Scientist: The surface this binder covers is mostly one helix of the target, with the loop that follows it and a neighbouring strand. The target is the His-Xaa-Ser system protein HxsD from Pedobacter lusitanus, possibly just one domain of it.

Target sequence: MNLEYNVKLIYSNLCNAMIRNVNNNFYSISFDILQNEDIQVKIILYSYNEDEKNLVEDLMAEFSALEEKNNVLAAILTTDFKELKLRYKIYESTNS

The starting design, a 71-residue minibinder: MRLSSVDLQIFRQLLSNFDADIVRNLLDILREAARDEGNKGEIIDLLYDVASQSPGDAAEEIEELIRELES

Modelled complex:
Amino acid sequence: MNLEYNVKLIYSNLCNAMIRNVNNNFYSISFDILQNEDIQVKIILYSYNEDEKNLVEDLMAEFSALEEKNNVLAAILTTDFKELKLRYKIYESTNS
Amino acid sequence: MRLSSVDLQIFRQLLSNFDADIVRNLLDILREAARDEGNKGEIIDLLYDVASQSPGDAAEEIEELIRELES
């Protein structure tokens, strides 16, 4: 996948934030860059329990701290697997 | 700090899908994680698996990190 360099940097920061902050109940993580350059993250979960709530909070706090230039919006969270992923996919569970 | 199997799957997906520029940045993260000896063996195993499947310039970056970690 060939990506613009600024998108590659956002991928790298989000990957760093995901380390130790994702578990087996995460189905997918994706993001988009909005017209005003805010970053929107969407997380689709198999189930959303207290563990996942804490992981998402830590993930988003770490990502926001790494993103010096762009404002990071609160993540869109859903357990509906039919919802569309955002433009830039970073993670999708393949465990079966 | 141990990497979970999910963490390793994340790195596998990302290292497999991107060119050398992104791969290099991801390898920097893995280099830091490998300072924890509990992670090092699994990181090396991951890197061997991914390098065998990667295009030439990404594979070279991965192989260089393997040599560094095994030295």

Colleague: All the structures and binding outcomes here are computed, and none is measured. The binder meets that surface mainly through its first two helices and the loop between them. Each substitution is in the binder, and each mutant is compared with the parent sequence, meaning the best design so far.

Scientist: Val6Asp with Asp21Val: keep or toss, binding-wise?

Colleague: Toss; predicted binding worsens. In the parent, Val6 in helix 1 rests against the target's Val22, Asn23 and Asn24, while Asp21 in helix 2 forms a salt bridge with the target's Lys8. The mutant has no reliable modelled pose. Putting a charge against a valine and removing a charge pair could both be costly, and their effects can't be separated here.

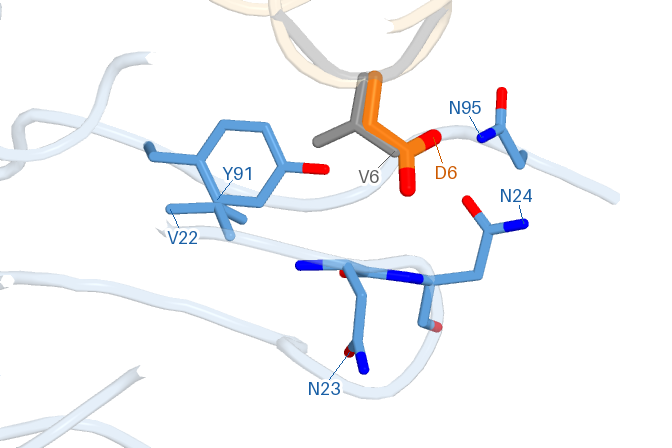
Val6Asp, laid onto the parent's pose near target Val22, Asn23 and Asn24, with the old side chain gray, the new one orange and target residues blue. Here and below, any dashes link polar atoms that lie close in one sampled model; the discussion ignores those that don't recur across predictions.

Scientist: What consequence does Arg2Lys have for binding?

Colleague: Essentially none is predicted, so the parent stays. Arg2, in the binder's opening loop, only grazes the target's Arg20, and lysine makes no lasting contact. The positive charge is conserved at a position that seems to contribute little.

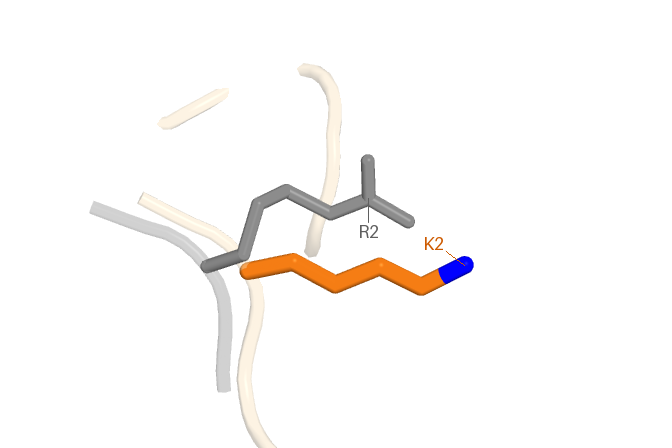
Arg2Lys, with no target residue close enough to be drawn.

Scientist: Does Leu14Val leave binding intact?

Colleague: Yes, and it is predicted to improve it, so this becomes the parent sequence. Both side chains sit in helix 1 against the target's Cys15 and Ile90. With valine there, the binder's Gln9 and Gln13 also reach the target's Tyr91. Perhaps the shorter side chain lets the helix settle closer while keeping its hydrophobic contacts.

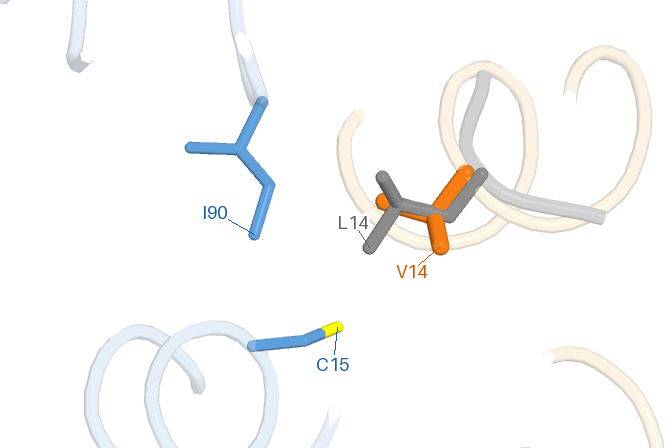
Leu14Val beside target Cys15 and Ile90.

Scientist: What is the expected affinity change for Asn17Met?

Colleague: None to speak of, and it isn't adopted. Asn17 in helix 1 has no stable partner on the target, whereas methionine reaches the target's Tyr11. A flexible, nonpolar side chain suits an aromatic ring, but that contact alone seems insufficient.

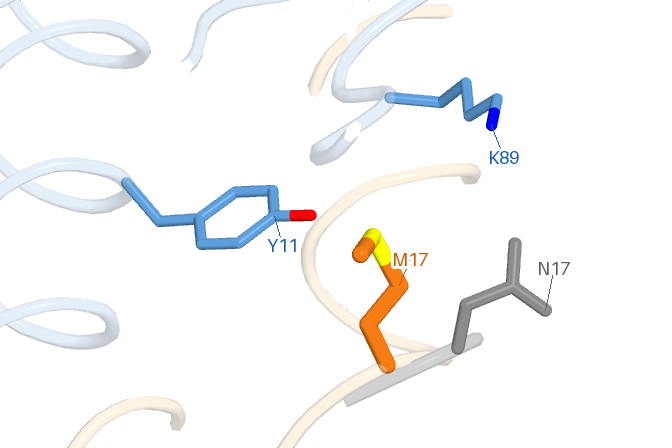
Asn17Met with target Tyr11 and Lys89.

Scientist: Following Leu3Ile, how does the binder compare with the parent?

Colleague: It is predicted to bind comparably, so leucine stays. Leu3 in the opening loop just brushes the target's Ile19, and isoleucine holds no contact. The binder's Gln9 also loses touch with the target's Tyr91 and Thr94, at no evident cost.

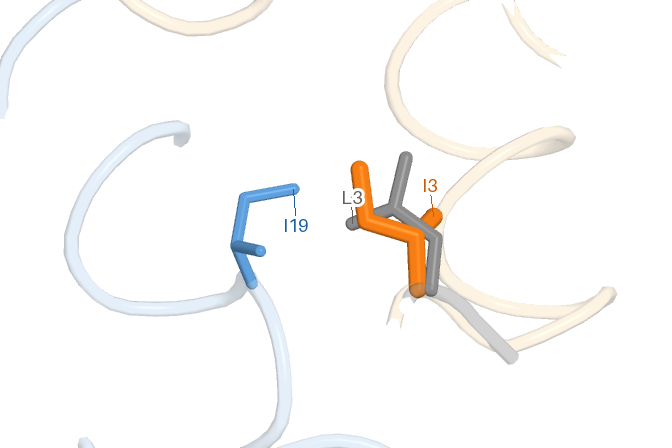
Leu3Ile near target Ile19.

Scientist: Would Met1Ser together with Asn17Met be expected to raise or lower binding?

Colleague: Raise it, most likely, and both are carried forward. Met1 lies against the target's Arg20, while serine hydrogen-bonds to that residue through both its backbone and its side chain. Met17 again meets the target's Tyr11. Elsewhere, the binder's Ile22 gains the target's Tyr5, and Gln9 loses the target's Tyr91. Since Asn17Met alone makes little difference on the same parent, I infer that serine tips the balance, though it may need the methionine alongside.

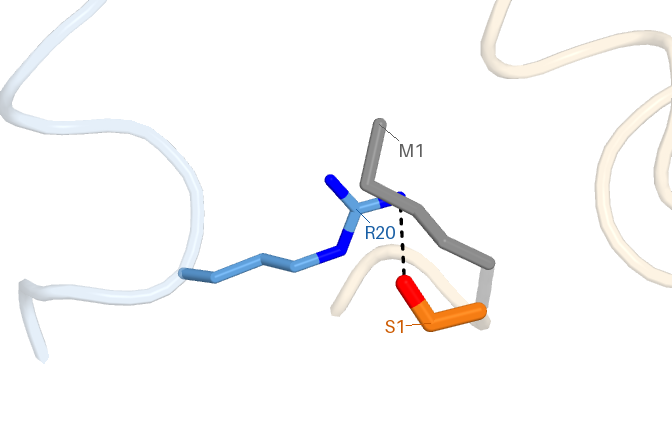
Met1Ser beside target Arg20.

Scientist: Keep or toss Val14Phe with Asn25Leu?

Colleague: Toss; predicted binding is far worse. Phe14 meets the same target residues as valine, Cys15 and Ile90, and position 25 in helix 2 only skims the target's Leu9 and Ser12 either way. The contacts alone don't explain the drop. I suspect the ring is too bulky where valine already outperforms leucine, but this pair can't establish that.

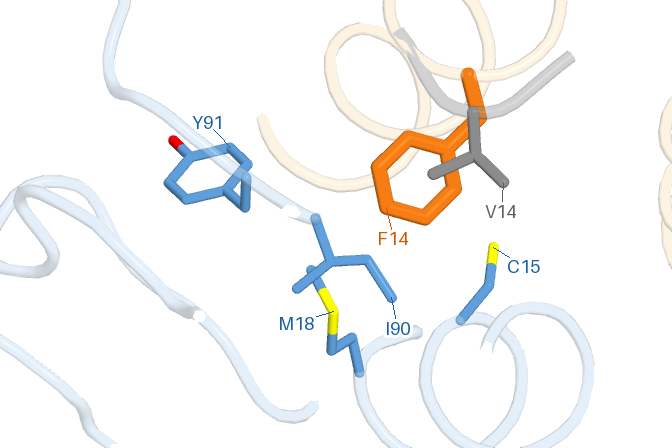
Val14Phe among target Cys15, Met18, Ile90 and Tyr91.

Scientist: What does Val6Thr do to binding?

Colleague: The prediction is weaker binding, so valine stays. Threonine keeps the target's Val22 but loses Asn23 and Asn24. The binder's Ile10 also loses the target's Ile19, though Met17 gains the target's Met1. Threonine has nearly valine's shape, with a hydroxyl replacing a methyl, which suggests this spot prefers a nonpolar side chain.

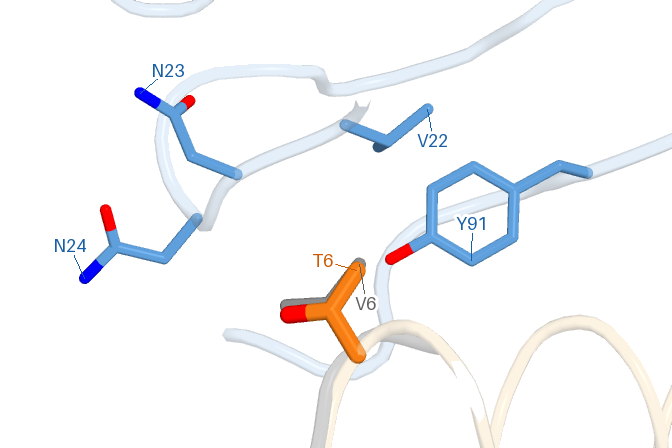
Val6Thr with target Val22, Asn23, Asn24 and Tyr91.

Scientist: Does binding survive Ser1His intact?

Colleague: No, it is predicted to suffer, and serine stays. Histidine keeps the backbone hydrogen bond to the target's Arg20, but its side chain merely leans on that residue where serine's forms a hydrogen bond. The binder's Val6 also loses the target's Asn24. With methionine and histidine both faring worse, a small hydroxyl seems the better partner for this arginine.

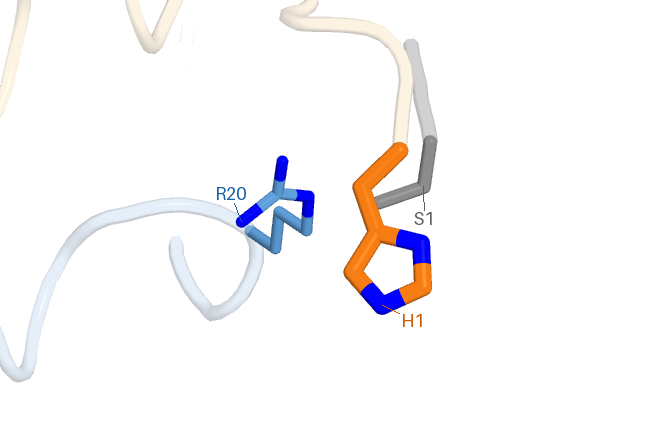
Ser1His beside target Arg20.

Scientist: What affinity change is expected for Ile10Val?

Colleague: A decrease, so the parent is unchanged. Ile10 in helix 1 fits among the target's Met18, Ile19, Val22 and Tyr91. Valine, a carbon shorter, keeps Met18 and Tyr91 but loses the other two. The binder's Gln9 regains the target's Tyr91, which apparently can't make up for an underfilled hydrophobic patch.

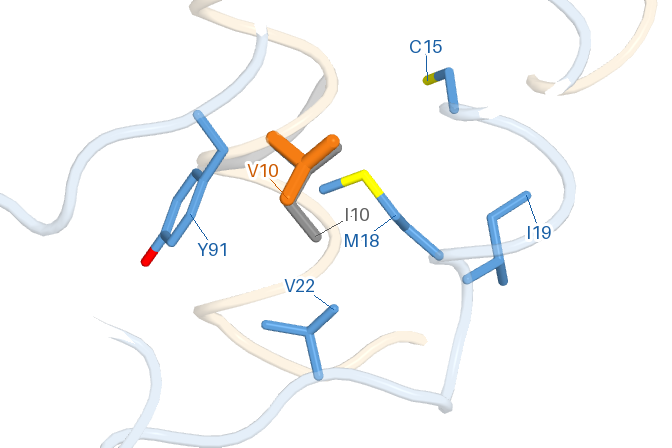
Ile10Val among target Met18, Ile19, Val22 and Tyr91.

Scientist: How does the Leu26Phe mutant compare with the parent?

Colleague: Its predicted binding is comparable, and leucine stays. Leu26 in helix 2 covers the target's Ser12 and Cys15, and the ring extends to Asn16. Helix 1 trades contacts: Val6 and Gln9 gain the target's Tyr91, and Gln9 hydrogen-bonds to the target's Glu92 backbone. Meanwhile Asp7, Gln9 and Phe11 lose the target's Ile19, Thr94 and Cys15, respectively. The gains and losses may simply cancel.

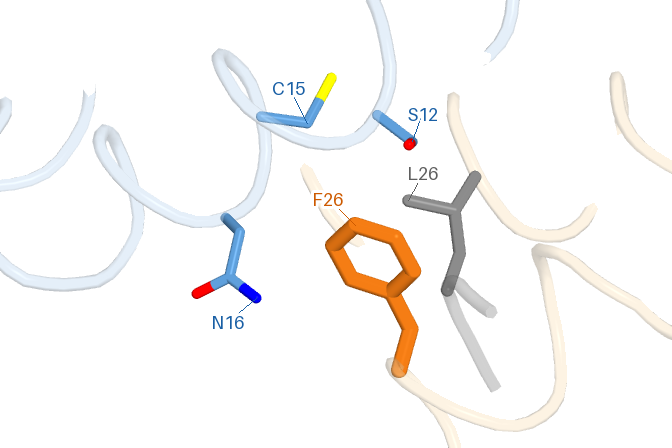
Leu26Phe with target Ser12, Cys15 and Asn16.

Scientist: Should Val6His with Met17Gln raise or lower predicted binding?

Colleague: Lower it, by a large margin, so neither is kept. The parent has Val6 on the target's Val22, Asn23 and Asn24, and Met17 on the target's Tyr11. With both made more polar, no dependable pose emerges. That fits the other polar replacements at position 6, although glutamine may share the blame.

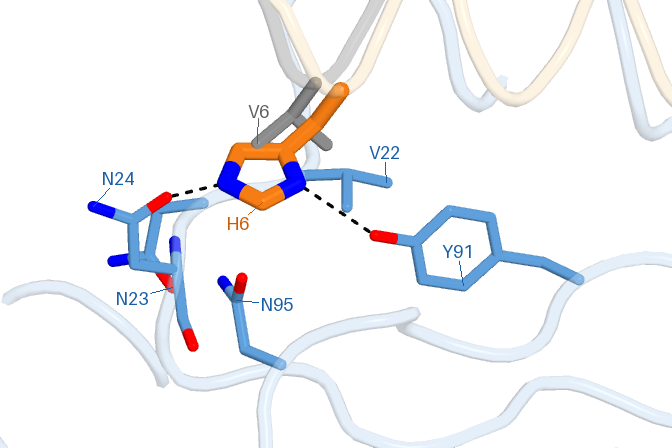
Val6His near target Val22, Asn23, Asn24 and Tyr91.

Scientist: Leu3Ala with Asp21Glu: keep or toss?

Colleague: Toss; modelled binding falls sharply. In this parent, Leu3 only brushes the target's Ile19 and Arg20, and Asp21 the target's Tyr5, yet the mutant cannot be placed with confidence. Such light contacts don't account for that. Both mutants that replace Asp21 lose their pose, but each carries a second substitution, so the cause remains open.

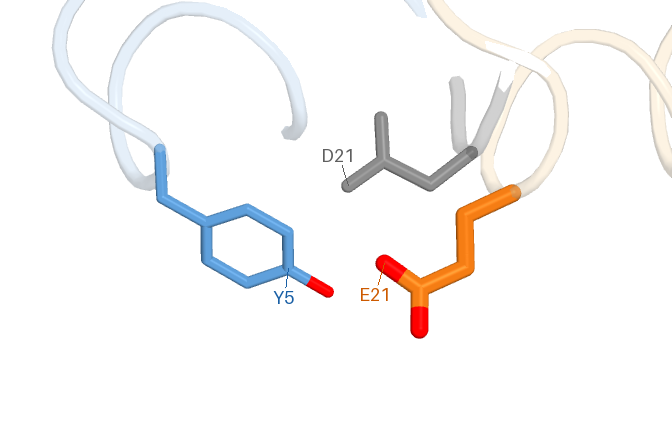
Asp21Glu near target Tyr5.

Scientist: What consequence does Gln9Glu have for binding?

Colleague: Binding is predicted to become stronger, and Glu9 joins the parent sequence. Glutamine and glutamate both lie against the target's Thr94 from helix 1, so the contacts offer no explanation. The shape is nearly unchanged and a negative charge is added, so the benefit may be electrostatic, though no new salt bridge appears.

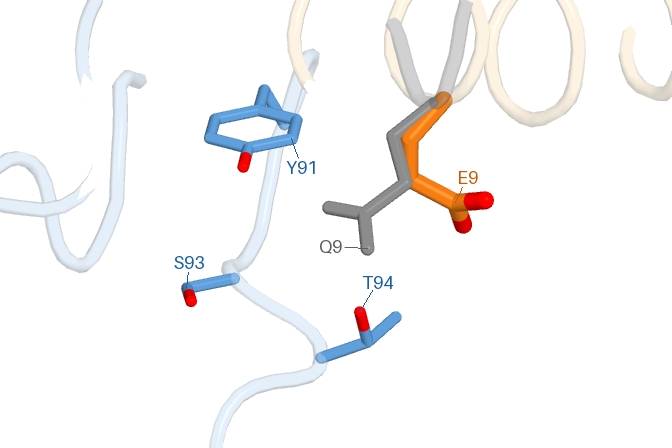
Gln9Glu with target Tyr91, Ser93 and Thr94.

Scientist: Does Asn25Leu on its own leave binding intact?

Colleague: Yes, and predicted binding improves, so it is carried forward. Asparagine skims the target's Leu9 and Ser12, and leucine adds a light touch on Tyr5. The contacts are slight, but leucine favors helices and suits those partly nonpolar neighbours, either of which could help. This also points to Val14Phe as the trouble in the earlier pair, although the parent now differs by Gln9Glu.

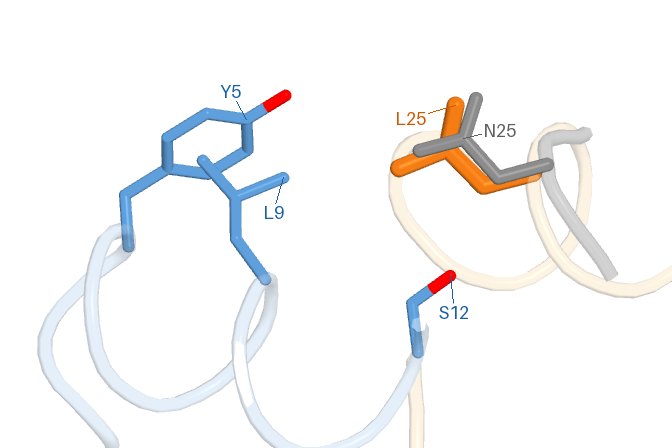
Asn25Leu near target Tyr5, Leu9 and Ser12.

Scientist: What is the expected affinity change for Phe18Glu?

Colleague: An increase, making this the new parent. Phe18, in the loop between helices 1 and 2, rests on the target's Leu3, Lys8 and Tyr11, while glutamate has no persistent contact. However, the binder's Asp19 now lies against the target's Lys8, and Asp21 against the target's Tyr5 and Lys8. Some contacts go: Val6 loses the target's Asn23 and Asn24, and Ile22 loses the target's Tyr5. Removing the ring may let the aspartates close in on the lysine, with the extra negative charge helping from a distance.

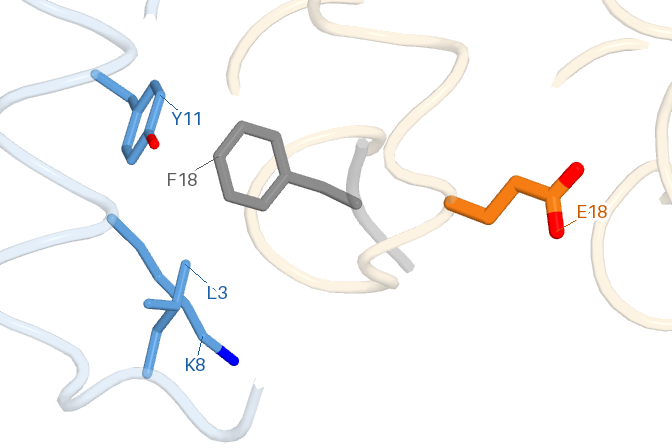
Phe18Glu near target Leu3, Lys8 and Tyr11.

Scientist: After Glu42Asp and Ile66Val, how does the binder compare with the parent?

Colleague: It is predicted to bind about as well, and neither is adopted. These positions, in helices 3 and 4, have no regular contact with the target before or after. The binder's Leu3 picks up the target's Ile19, but conservative changes away from the interface seem to matter little.

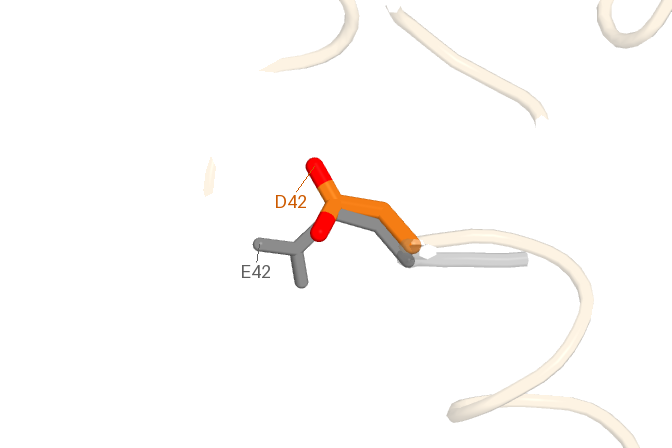
Glu42Asp, with no target residue near enough to be drawn.

Scientist: Would Ile29Val with Ala33Asn be expected to raise or lower binding?

Colleague: Neither; it would likely be unchanged, so the parent stands. Both sit in helix 2. Valine keeps isoleucine's contact with the target's Asn16, and Asn33 hydrogen-bonds to the target's Arg20, which alanine doesn't reach. The binder's Ser1 and Ile10 also pick up contacts with the target's Arg20 and Ile19, respectively. The new bond may add little because a polar group at the rim can bond to water just as well.

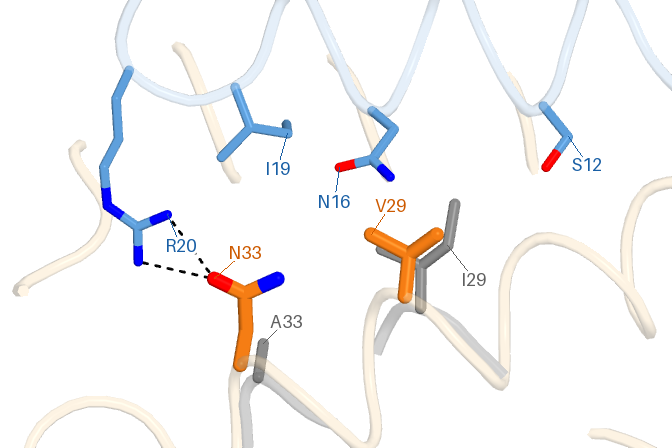
Ile29Val and Ala33Asn with target Ser12, Asn16, Ile19 and Arg20.

Scientist: And Ala33Asn with Glu42Asp, keep or toss?

Colleague: Either, since predicted binding is about the same, and the parent is retained. Here Asn33 only grazes the target's Ile19 and Arg20, and position 42 still has no partner. The hydrogen bond doesn't recur, which suggests it is a marginal one.

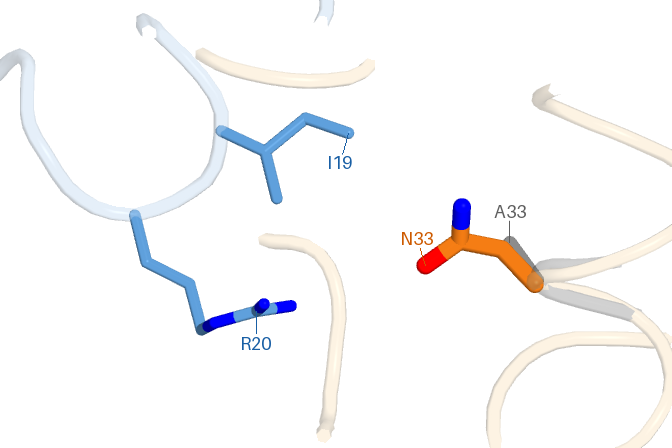
Ala33Asn near target Ile19 and Arg20.

Scientist: Which design comes out best overall?

Colleague: The one carrying Met1Ser, Gln9Glu, Leu14Val, Asn17Met, Phe18Glu and Asn25Leu. It is predicted to bind far better than the starting design, and its interface is modelled with confidence.

Its sequence: SRLSSVDLEIFRQVLSMEDADIVRLLLDILREAARDEGNKGEIIDLLYDVASQSPGDAAEEIEELIRELES

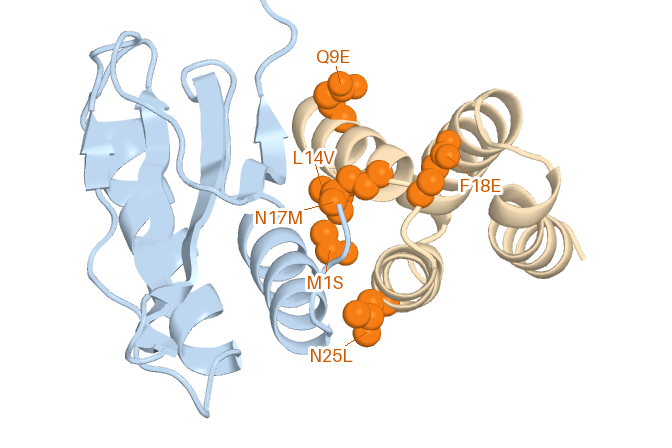
The whole final complex, with the target pale blue, the binder pale orange and the side chains that differ from the start as orange spheres.

Scientist: So what does this target want from a binder?

Colleague: The predictions favor a closely fitted hydrophobic face on helix 1. That means valine at 6 against the target's Val22, isoleucine at 10 against its Met18, Val22 and Tyr91, and valine at 14 against its Cys15 and Ile90. The binder's Phe11 covers the target's Cys15 and Ile19, and Met17 reaches the target's Tyr11. The binder's Asp7 and Gln13 hydrogen-bond to the target's backbone at Arg20 and Glu92, though neither they nor Phe11 are varied here.

On helix 2, the nonpolar Ile22, Leu25, Leu26 and Ile29 line the target's helix from Lys8 to Asn16, with some freedom of size at 26 and 29. The binder's Asp19 and Asp21 both form salt bridges with the target's Lys8. The predictions also favor glutamate at 9 and 18 and serine at 1, although Glu18 and Ser1 make no steady contact in the final model.

They weigh against a polar residue at 6, a smaller one at 10, histidine at 1 and, probably, extra bulk at 14. Replacing Asp21 looks risky, although that evidence comes only from paired substitutions.